# Side-chain changes in a minibinder against a terminase small subunit

An arginine, long and positively charged, stands out among the leucines of a helix in the target, the terminase small subunit from Streptomycetaceae. Each candidate for this site changed the incumbent, the best version so far of an 86-residue minibinder. All structures and binding effects came from computation rather than measurement.

Target sequence: MTAKHDPPAGLGDKALVVWTEISEGYDLRIDELRVLEDACREIDLIERLEADLQHAELIVTGSMGQPVASPLVQELRQHRGVLARLLGWLKLPDEEAPAAGGRSASARQAAMTRWGRGA

Starting binder: SVAEAIREALVEMVREKYGDEEAEELFEENAEDLDGMLERIVERYERKFGDEITEEEARDLASYLYSYVAVQYLLRARARALERRQ

Structure prediction before any mutation:
């Protein structure tokens, strides 16, 4: 790692980790660094939206009286989609699906009880 | 129940997208966050609409949780790719 790129100003901790891992792991062109910065900004925005959501309506009444996700929830979902597209556009080599890694025993038991069962 | 309907919808979405083994790992890795998000959704839903939910409504709310899982999958895939290159 002989070349470093200063992180964009104002990134939060999670975005800074992502910036550092990708920019130091790959020799990115200037256009790829711009895409990475946009991804990092999306990570920060997503975190802010998640924080705002703690105090906001999650579900509102739709025009037919039905429950629908609030505009804030929908916006958060859209920005998560933007982040996924930006990460995909970086075209980093070999983005294969990961194999099983180490697991926390206590977290594993809770997850298997609630989420690991089939329908 | 509302919680069961939303959970079932999410499990179906994640398993269909990533396969059973990957889905299990994603749920194990993200269980705490997913539990919290589901709990808040269910509390707010039941407060306004009671304890009945349609399959379509459950899938709509589950898509919020699904979007979180999709991002976690890509972030983990990037980290693994970087480790193989280093």
């Amino acid at each position: 790692m002989t070349a470093k790129h200063d992180p964009p100003a104002g990134l939060g901790d999670k975005a800074l980790v992502v910036w550092t891992e990708i920019s130091e792991g790959y020799d990115l062109r200037i256009d790829e660094l711009r895409v990475l910065e946009d991804a990092c900004r999306e990570i920060d925005l997503i975190e802010r939206l998640e924080a705002d959501l703690q105090h906001a309506e999650l579900i509102v009444t739709g025009s037919m009286g039905q429950p629908v996700a609030s505009p804030l929830v929908q916006e958060l979902r859209q920005h998560r989609g933007v982040l996924a597209r930006l990460l995909g556009w970086l075209k980093l080599p070999d983005e294969e699906a990961p194999a099983a890694g180490g697991r926390s025993a206590s977290a594993r038991q809770a997850a298997m009880t609630r989420w690991g069962r089939g329908a | 129940s509302v919680a069961e309907a939303i959970r079932e919808a999410l499990v179906e979405m994640v398993r269909e997208k990533y396969g059973d083994e990957e889905a299990e790992e994603l749920f194990e890795e993200n269980a705490e966050d997913l539990d919290g998000m589901l709990e808040r959704i269910v509390e707010r839903y039941e407060r306004k609409f009671g304890d009945e939910i349609t399959e379509e409504e459950a899938r709509d709310l589950a898509s919020y949780l699904y979007s979180y899982v999709a991002v976690q999958y890509l972030l983990r895939a990037r980290a693994r790719a970087l480790e193989r290159r280093q």

## 1. V71K

Binder Val71, in helix 3, had no assignable contacts because the starting design could not be placed reliably. Computed against that design, V71K was negative for binding. The lysine variant could not be placed either, leaving the loss unexplained.

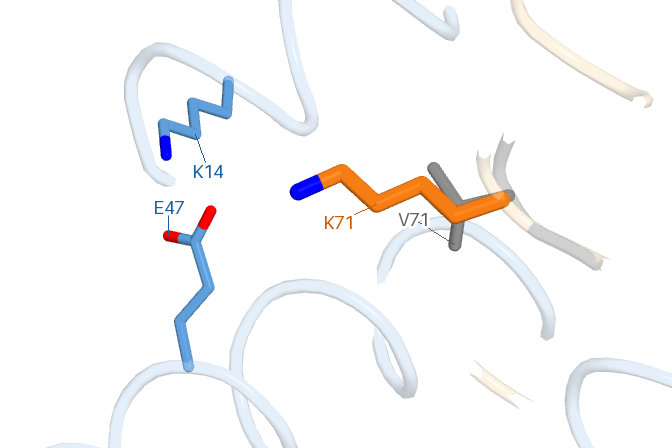
V71K near target Lys14 and Glu47 (blue), with the old side chain gray, the new one orange and the old binder laid onto the new pose. Each close-up shows one of several predicted models, with close polar atoms joined by dashes; a bond that most other predictions lack is treated as absent in the text.

## 2. A77R

Binder Ala77, further along helix 3, likewise had no known partners. Under A77R, predicted affinity rose sharply, and the change was carried forward. In a now well-defined complex, the arginine lay against target Glu95 and hydrogen-bonded to its backbone. Its reach and charge probably suited this acidic stretch.

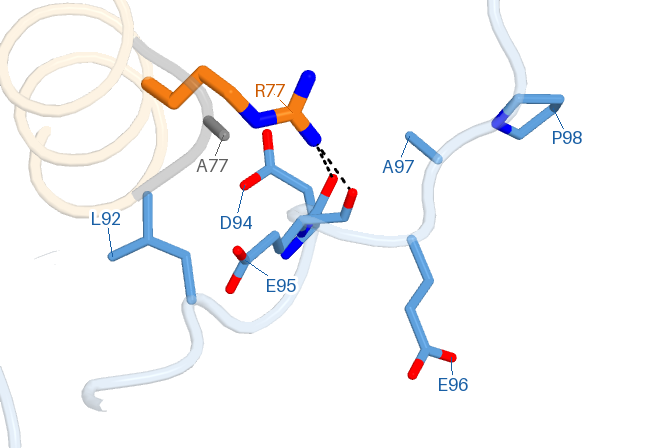
A77R with target Leu92 and Asp94 through Pro98.

## 3. L75V

Leu75, in binder helix 3, rested against target Leu87. Carrying L75V, the binder was predicted to be far weaker than the incumbent. Its placement became uncertain. Valine is shorter and less comfortable in helices, and either property could have undermined this hydrophobic contact.

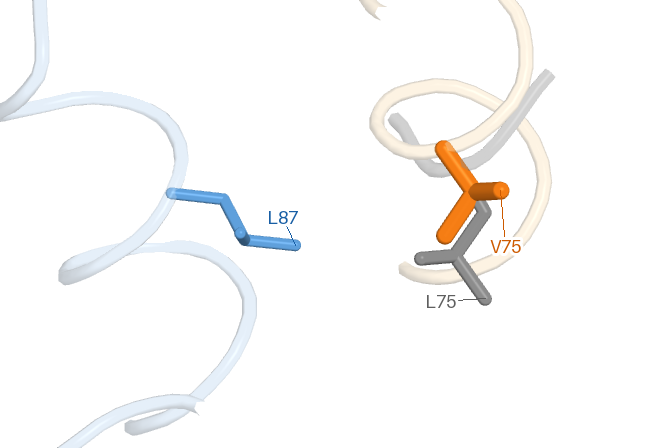
L75V with target Leu87.

## 4. Y64N

Tyr64, in binder helix 3, covered target Leu53, Val73 and Leu76, while its backbone hydrogen-bonded to target Arg80. With Y64N, modelled binding suffered badly. No reliable complex emerged, presumably because a small polar amide could not replace a ring over that nonpolar patch.

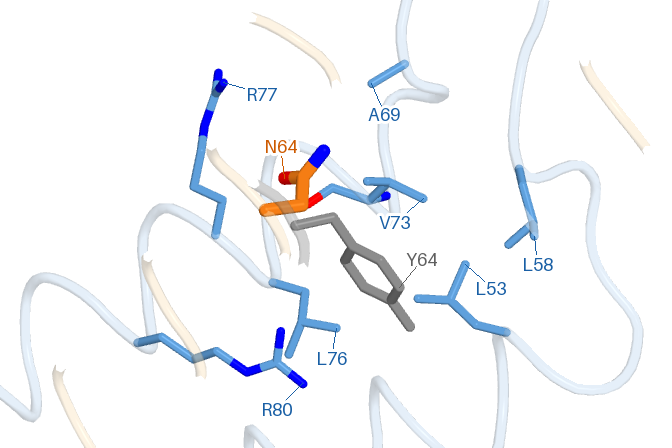
Y64N with target residues including Leu53, Val73, Leu76 and Arg80.

## 5. S67D and V71W

In binder helix 3, Ser67 touched target Arg77 and hydrogen-bonded to target Arg80, while Val71 met target Arg80 and Leu83. Together, S67D and V71W were predicted to reduce affinity greatly. The binder lost its defined position. Although aspartate complements arginine in charge, either new side chain may have fitted poorly, and their effects could not be separated.

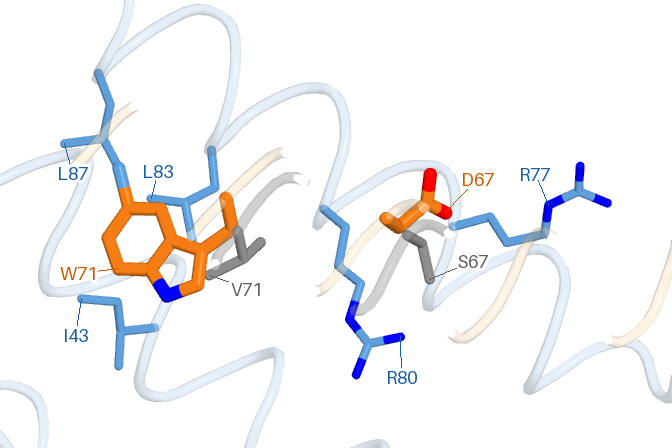
S67D and V71W with target residues including Arg77, Arg80, Leu83 and Leu87.

## 6. S67Q

This candidate changed only binder Ser67, the neighbour of target Arg77 and Arg80. Computed against the incumbent, S67Q was strongly negative for binding. There was no dependable structure to inspect. Glutamine can also form hydrogen bonds, so serine's small size may have been what mattered.

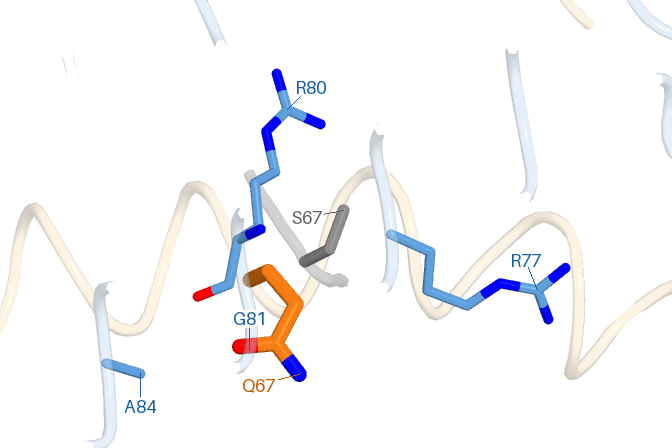
S67Q with target Arg77, Arg80, Gly81 and Ala84.

## 7. L65K

Leu65, in binder helix 3, made no consistent contact with the target. Under L65K, predicted affinity fell steeply, and the binding arrangement became unclear. Interface contacts offered no explanation, though a charge here may have disturbed packing between the binder's own helices.

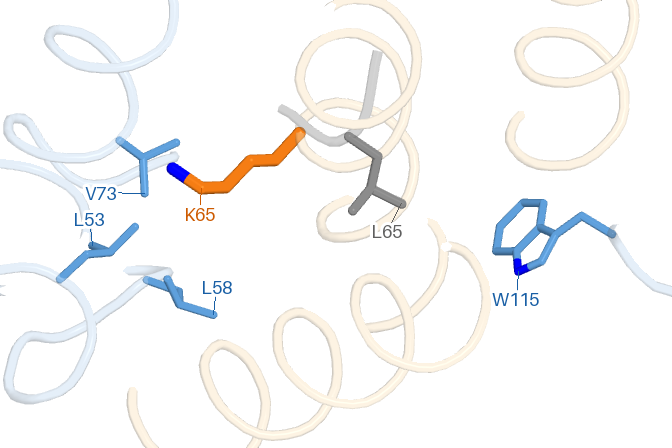
L65K, with the variant laid onto the earlier design's pose, and target Leu53, Leu58, Val73 and Trp115.

## 8. R85W

Arg85, near the end of binder helix 3, hydrogen-bonded to the backbone of target Gly25 and leaned on Tyr26 beside it. Carrying R85W, the binder was expected to be weaker than the incumbent. It shifted, and the tryptophan met target Val17. Binder Leu82 left target Glu21 and Gly25, and binder Arg78 lost its bond to the target's Leu90 backbone. Arg85 probably helped hold this end in register.

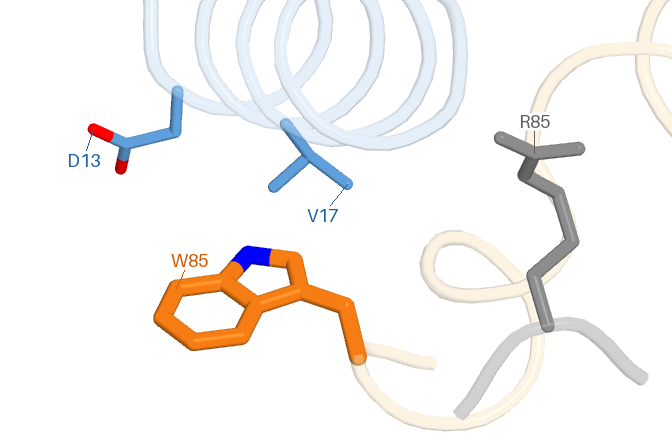
R85W with target Asp13 and Val17, the old binder laid onto the new pose.

## 9. R7A

Arg7, in binder helix 1, lay against Trp115 near the target's C terminus. With R7A, computed binding suffered heavily, and no trustworthy placement remained. Alanine presumably lacked the reach to cover the indole ring, though an effect on the binder's fold was also possible.

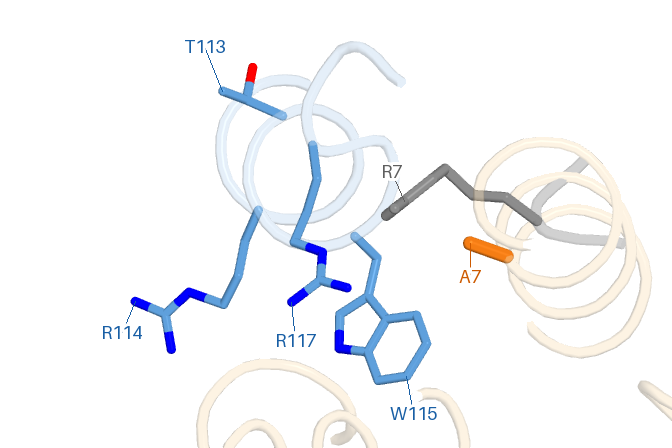
R7A with target Thr113, Arg114, Trp115 and Arg117.

## 10. A31E

Ala31, in binder helix 2, only grazed target Trp115. Compared with the incumbent, A31E was predicted to reduce affinity. The glutamate formed a salt bridge with target Arg114, while binder Arg78 lost its bond to the target's Leu90 backbone. The new ion pair may not have repaid the cost of shedding water.

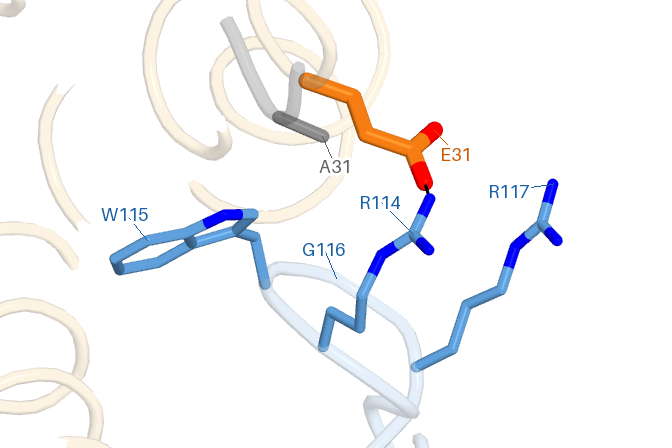
A31E with target Arg114 through Arg117.

## 11. R78Y

Arg78, in binder helix 3, contacted target Ile22 and Leu92 and hydrogen-bonded to the target backbone at Leu87 and Leu90. Computed against the incumbent, R78Y was about flat for binding and was not kept. Tyrosine retained the Leu87 bond and sat against Leu87 and Leu92. Binder Arg77 gained a salt bridge to target Asp94, and binder Arg84 reached target Glu95. A charge at position 78 thus seemed dispensable.

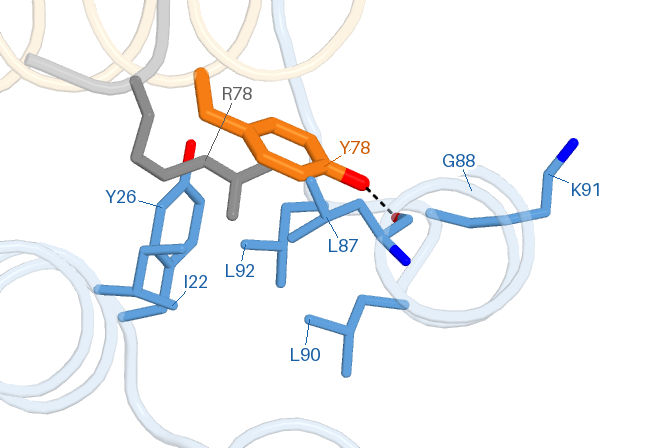
R78Y with target residues including Ile22, Leu87, Leu90 and Leu92.

## 12. L34Y

Leu34, in binder helix 2, also touched target Trp115. Under L34Y, modelled affinity dropped sharply. The complex was no longer well defined, perhaps because the larger, stiffer ring did not fit the space that leucine had filled.

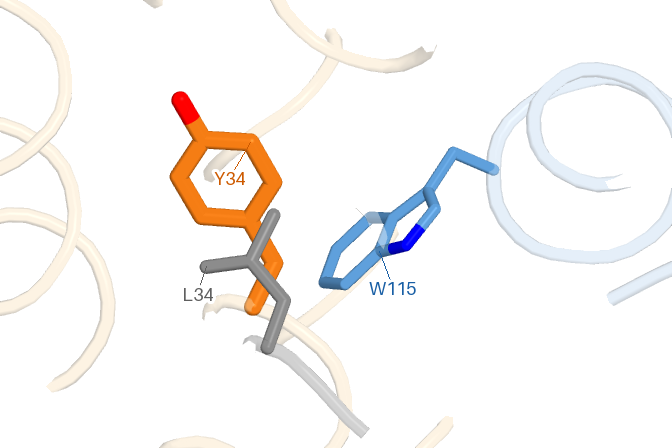
L34Y with target Trp115.

## 13. E28D

Glu28, in binder helix 2, had no lasting target partner. Carrying E28D, the binder was predicted to be much weaker than the incumbent. Aspartate touched target Ala111, and binder Arg78 lost its bond to target Leu90. R78Y had shed that bond without penalty, so the contacts hardly explained this fall. Aspartate's poorer helix propensity may have contributed.

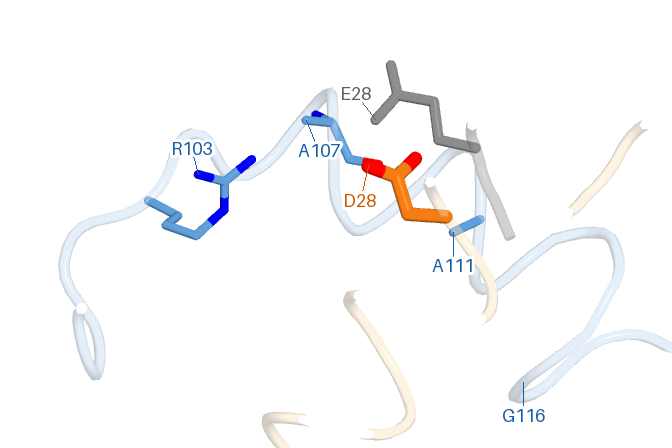
E28D with target Arg103, Ala107, Ala111 and Gly116.

## 14. R44E

Arg44, in binder helix 2, merely brushed the target from Ala56 to Ile59. With R44E, predicted binding improved, and this candidate became the incumbent. Glutamate settled against target Glu57 and Leu58 and hydrogen-bonded to the backbone of Leu58 and Ile59, while binder Arg40 gained a bond to the target's Ala56 backbone. A carboxylate can accept bonds from backbone amides, which probably outweighed the like charge of Glu57.

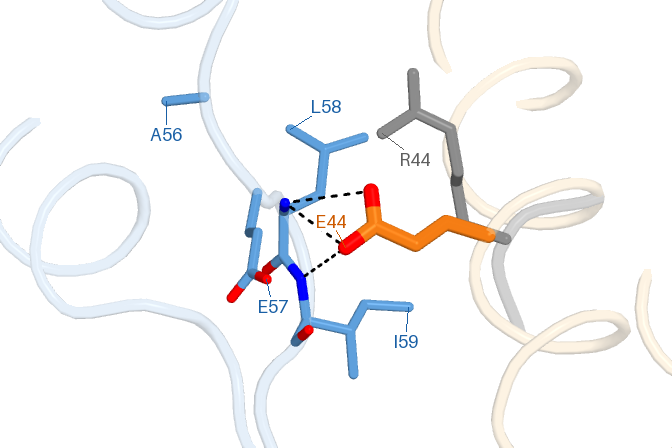
R44E with target Ala56 through Ile59.

## 15. K48Q and R77W

Lys48, in binder helix 2, formed a salt bridge with target Glu57 and bonded to the target's Ile59 backbone. Binder Arg77 held the backbone of target Glu95 and touched Glu96 next to it. Together, K48Q and R77W were predicted to cut affinity severely.

Glutamine kept the backbone bond but lost the bridge, and tryptophan lay along target Lys91 to Asp94. Binder Leu75 gained target Val18, but binder Arg78 lost its bridge to target Glu95, and binder Arg84 its bond to the target's Asp94 backbone. Lost polar pairing was a plausible cause, though neither change was tested alone.

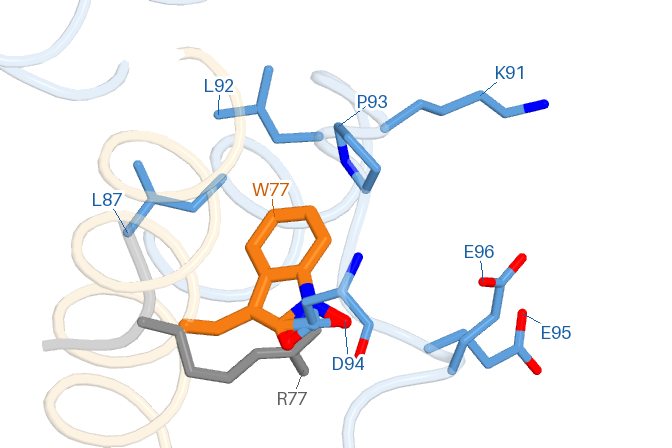
R77W with target Leu87 and Lys91 through Glu96.

## 16. L74Q and R78L

Leu74, in binder helix 3, touched target Ala84 and Leu87. Binder Arg78 contacted target Ile22 and Leu92, bonded to the Leu87 backbone and paired with Glu95. Computed against the incumbent, L74Q with R78L was strongly positive for binding, and both were kept.

Gln74 retained the old neighbours, and Leu78 nestled against target Leu87 and Leu92. Binder Arg77 moved from the target's Glu95 backbone to that of Leu87 and Leu90, and the backbone of binder Ala81 bonded to target Tyr26. Leucine may have suited the nonpolar surface while Arg77 took over the backbone bonding, but the gain could be credited only to the pair.

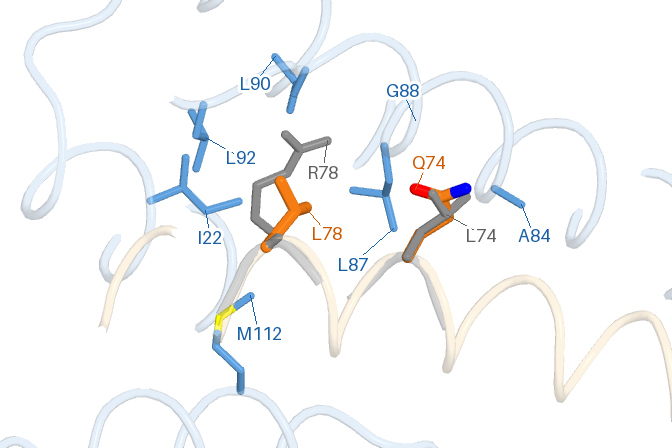
L74Q and R78L with target residues including Ala84, Leu87, Leu90 and Leu92, the old binder laid onto the new pose.

## What the target wants from a binder

The best design overall carried R44E, L74Q, A77R and R78L. It had a confidently modelled interface and was predicted to bind far better than the start.

Final binder: SVAEAIREALVEMVREKYGDEEAEELFEENAEDLDGMLERIVEEYERKFGDEITEEEARDLASYLYSYVAVQYQLRRLARALERRQ

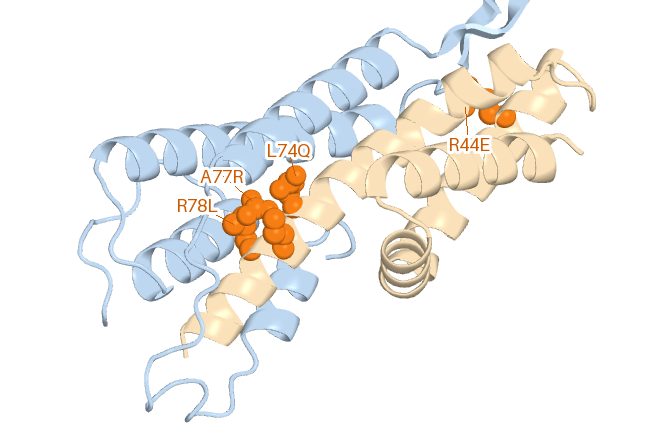
The whole final complex, with the target pale blue, the binder pale orange and side chains that differ from the start as orange spheres.

The predictions favored an interface carried mainly by binder helix 3. They preferred an aromatic ring at position 64 over target Leu53, Val73 and Leu76, a small serine at 67 beside target Arg80, and leucine at 75 against target Leu87. Leucine at 78 was favored in combination with glutamine at 74. Where the target offered backbone, the preferred partners were binder Glu44, Arg77 and Arg85, with Lys48 also pairing with target Glu57.

The predictions disfavored shortening the hydrophobic side chains at binder positions 64 and 75, enlarging Ser67, putting lysine at 65 or 71, and replacing Arg85 with tryptophan. They also favored leaving binder Arg7, Glu28, Ala31 and Leu34 as they were, even though none lay in the final interface.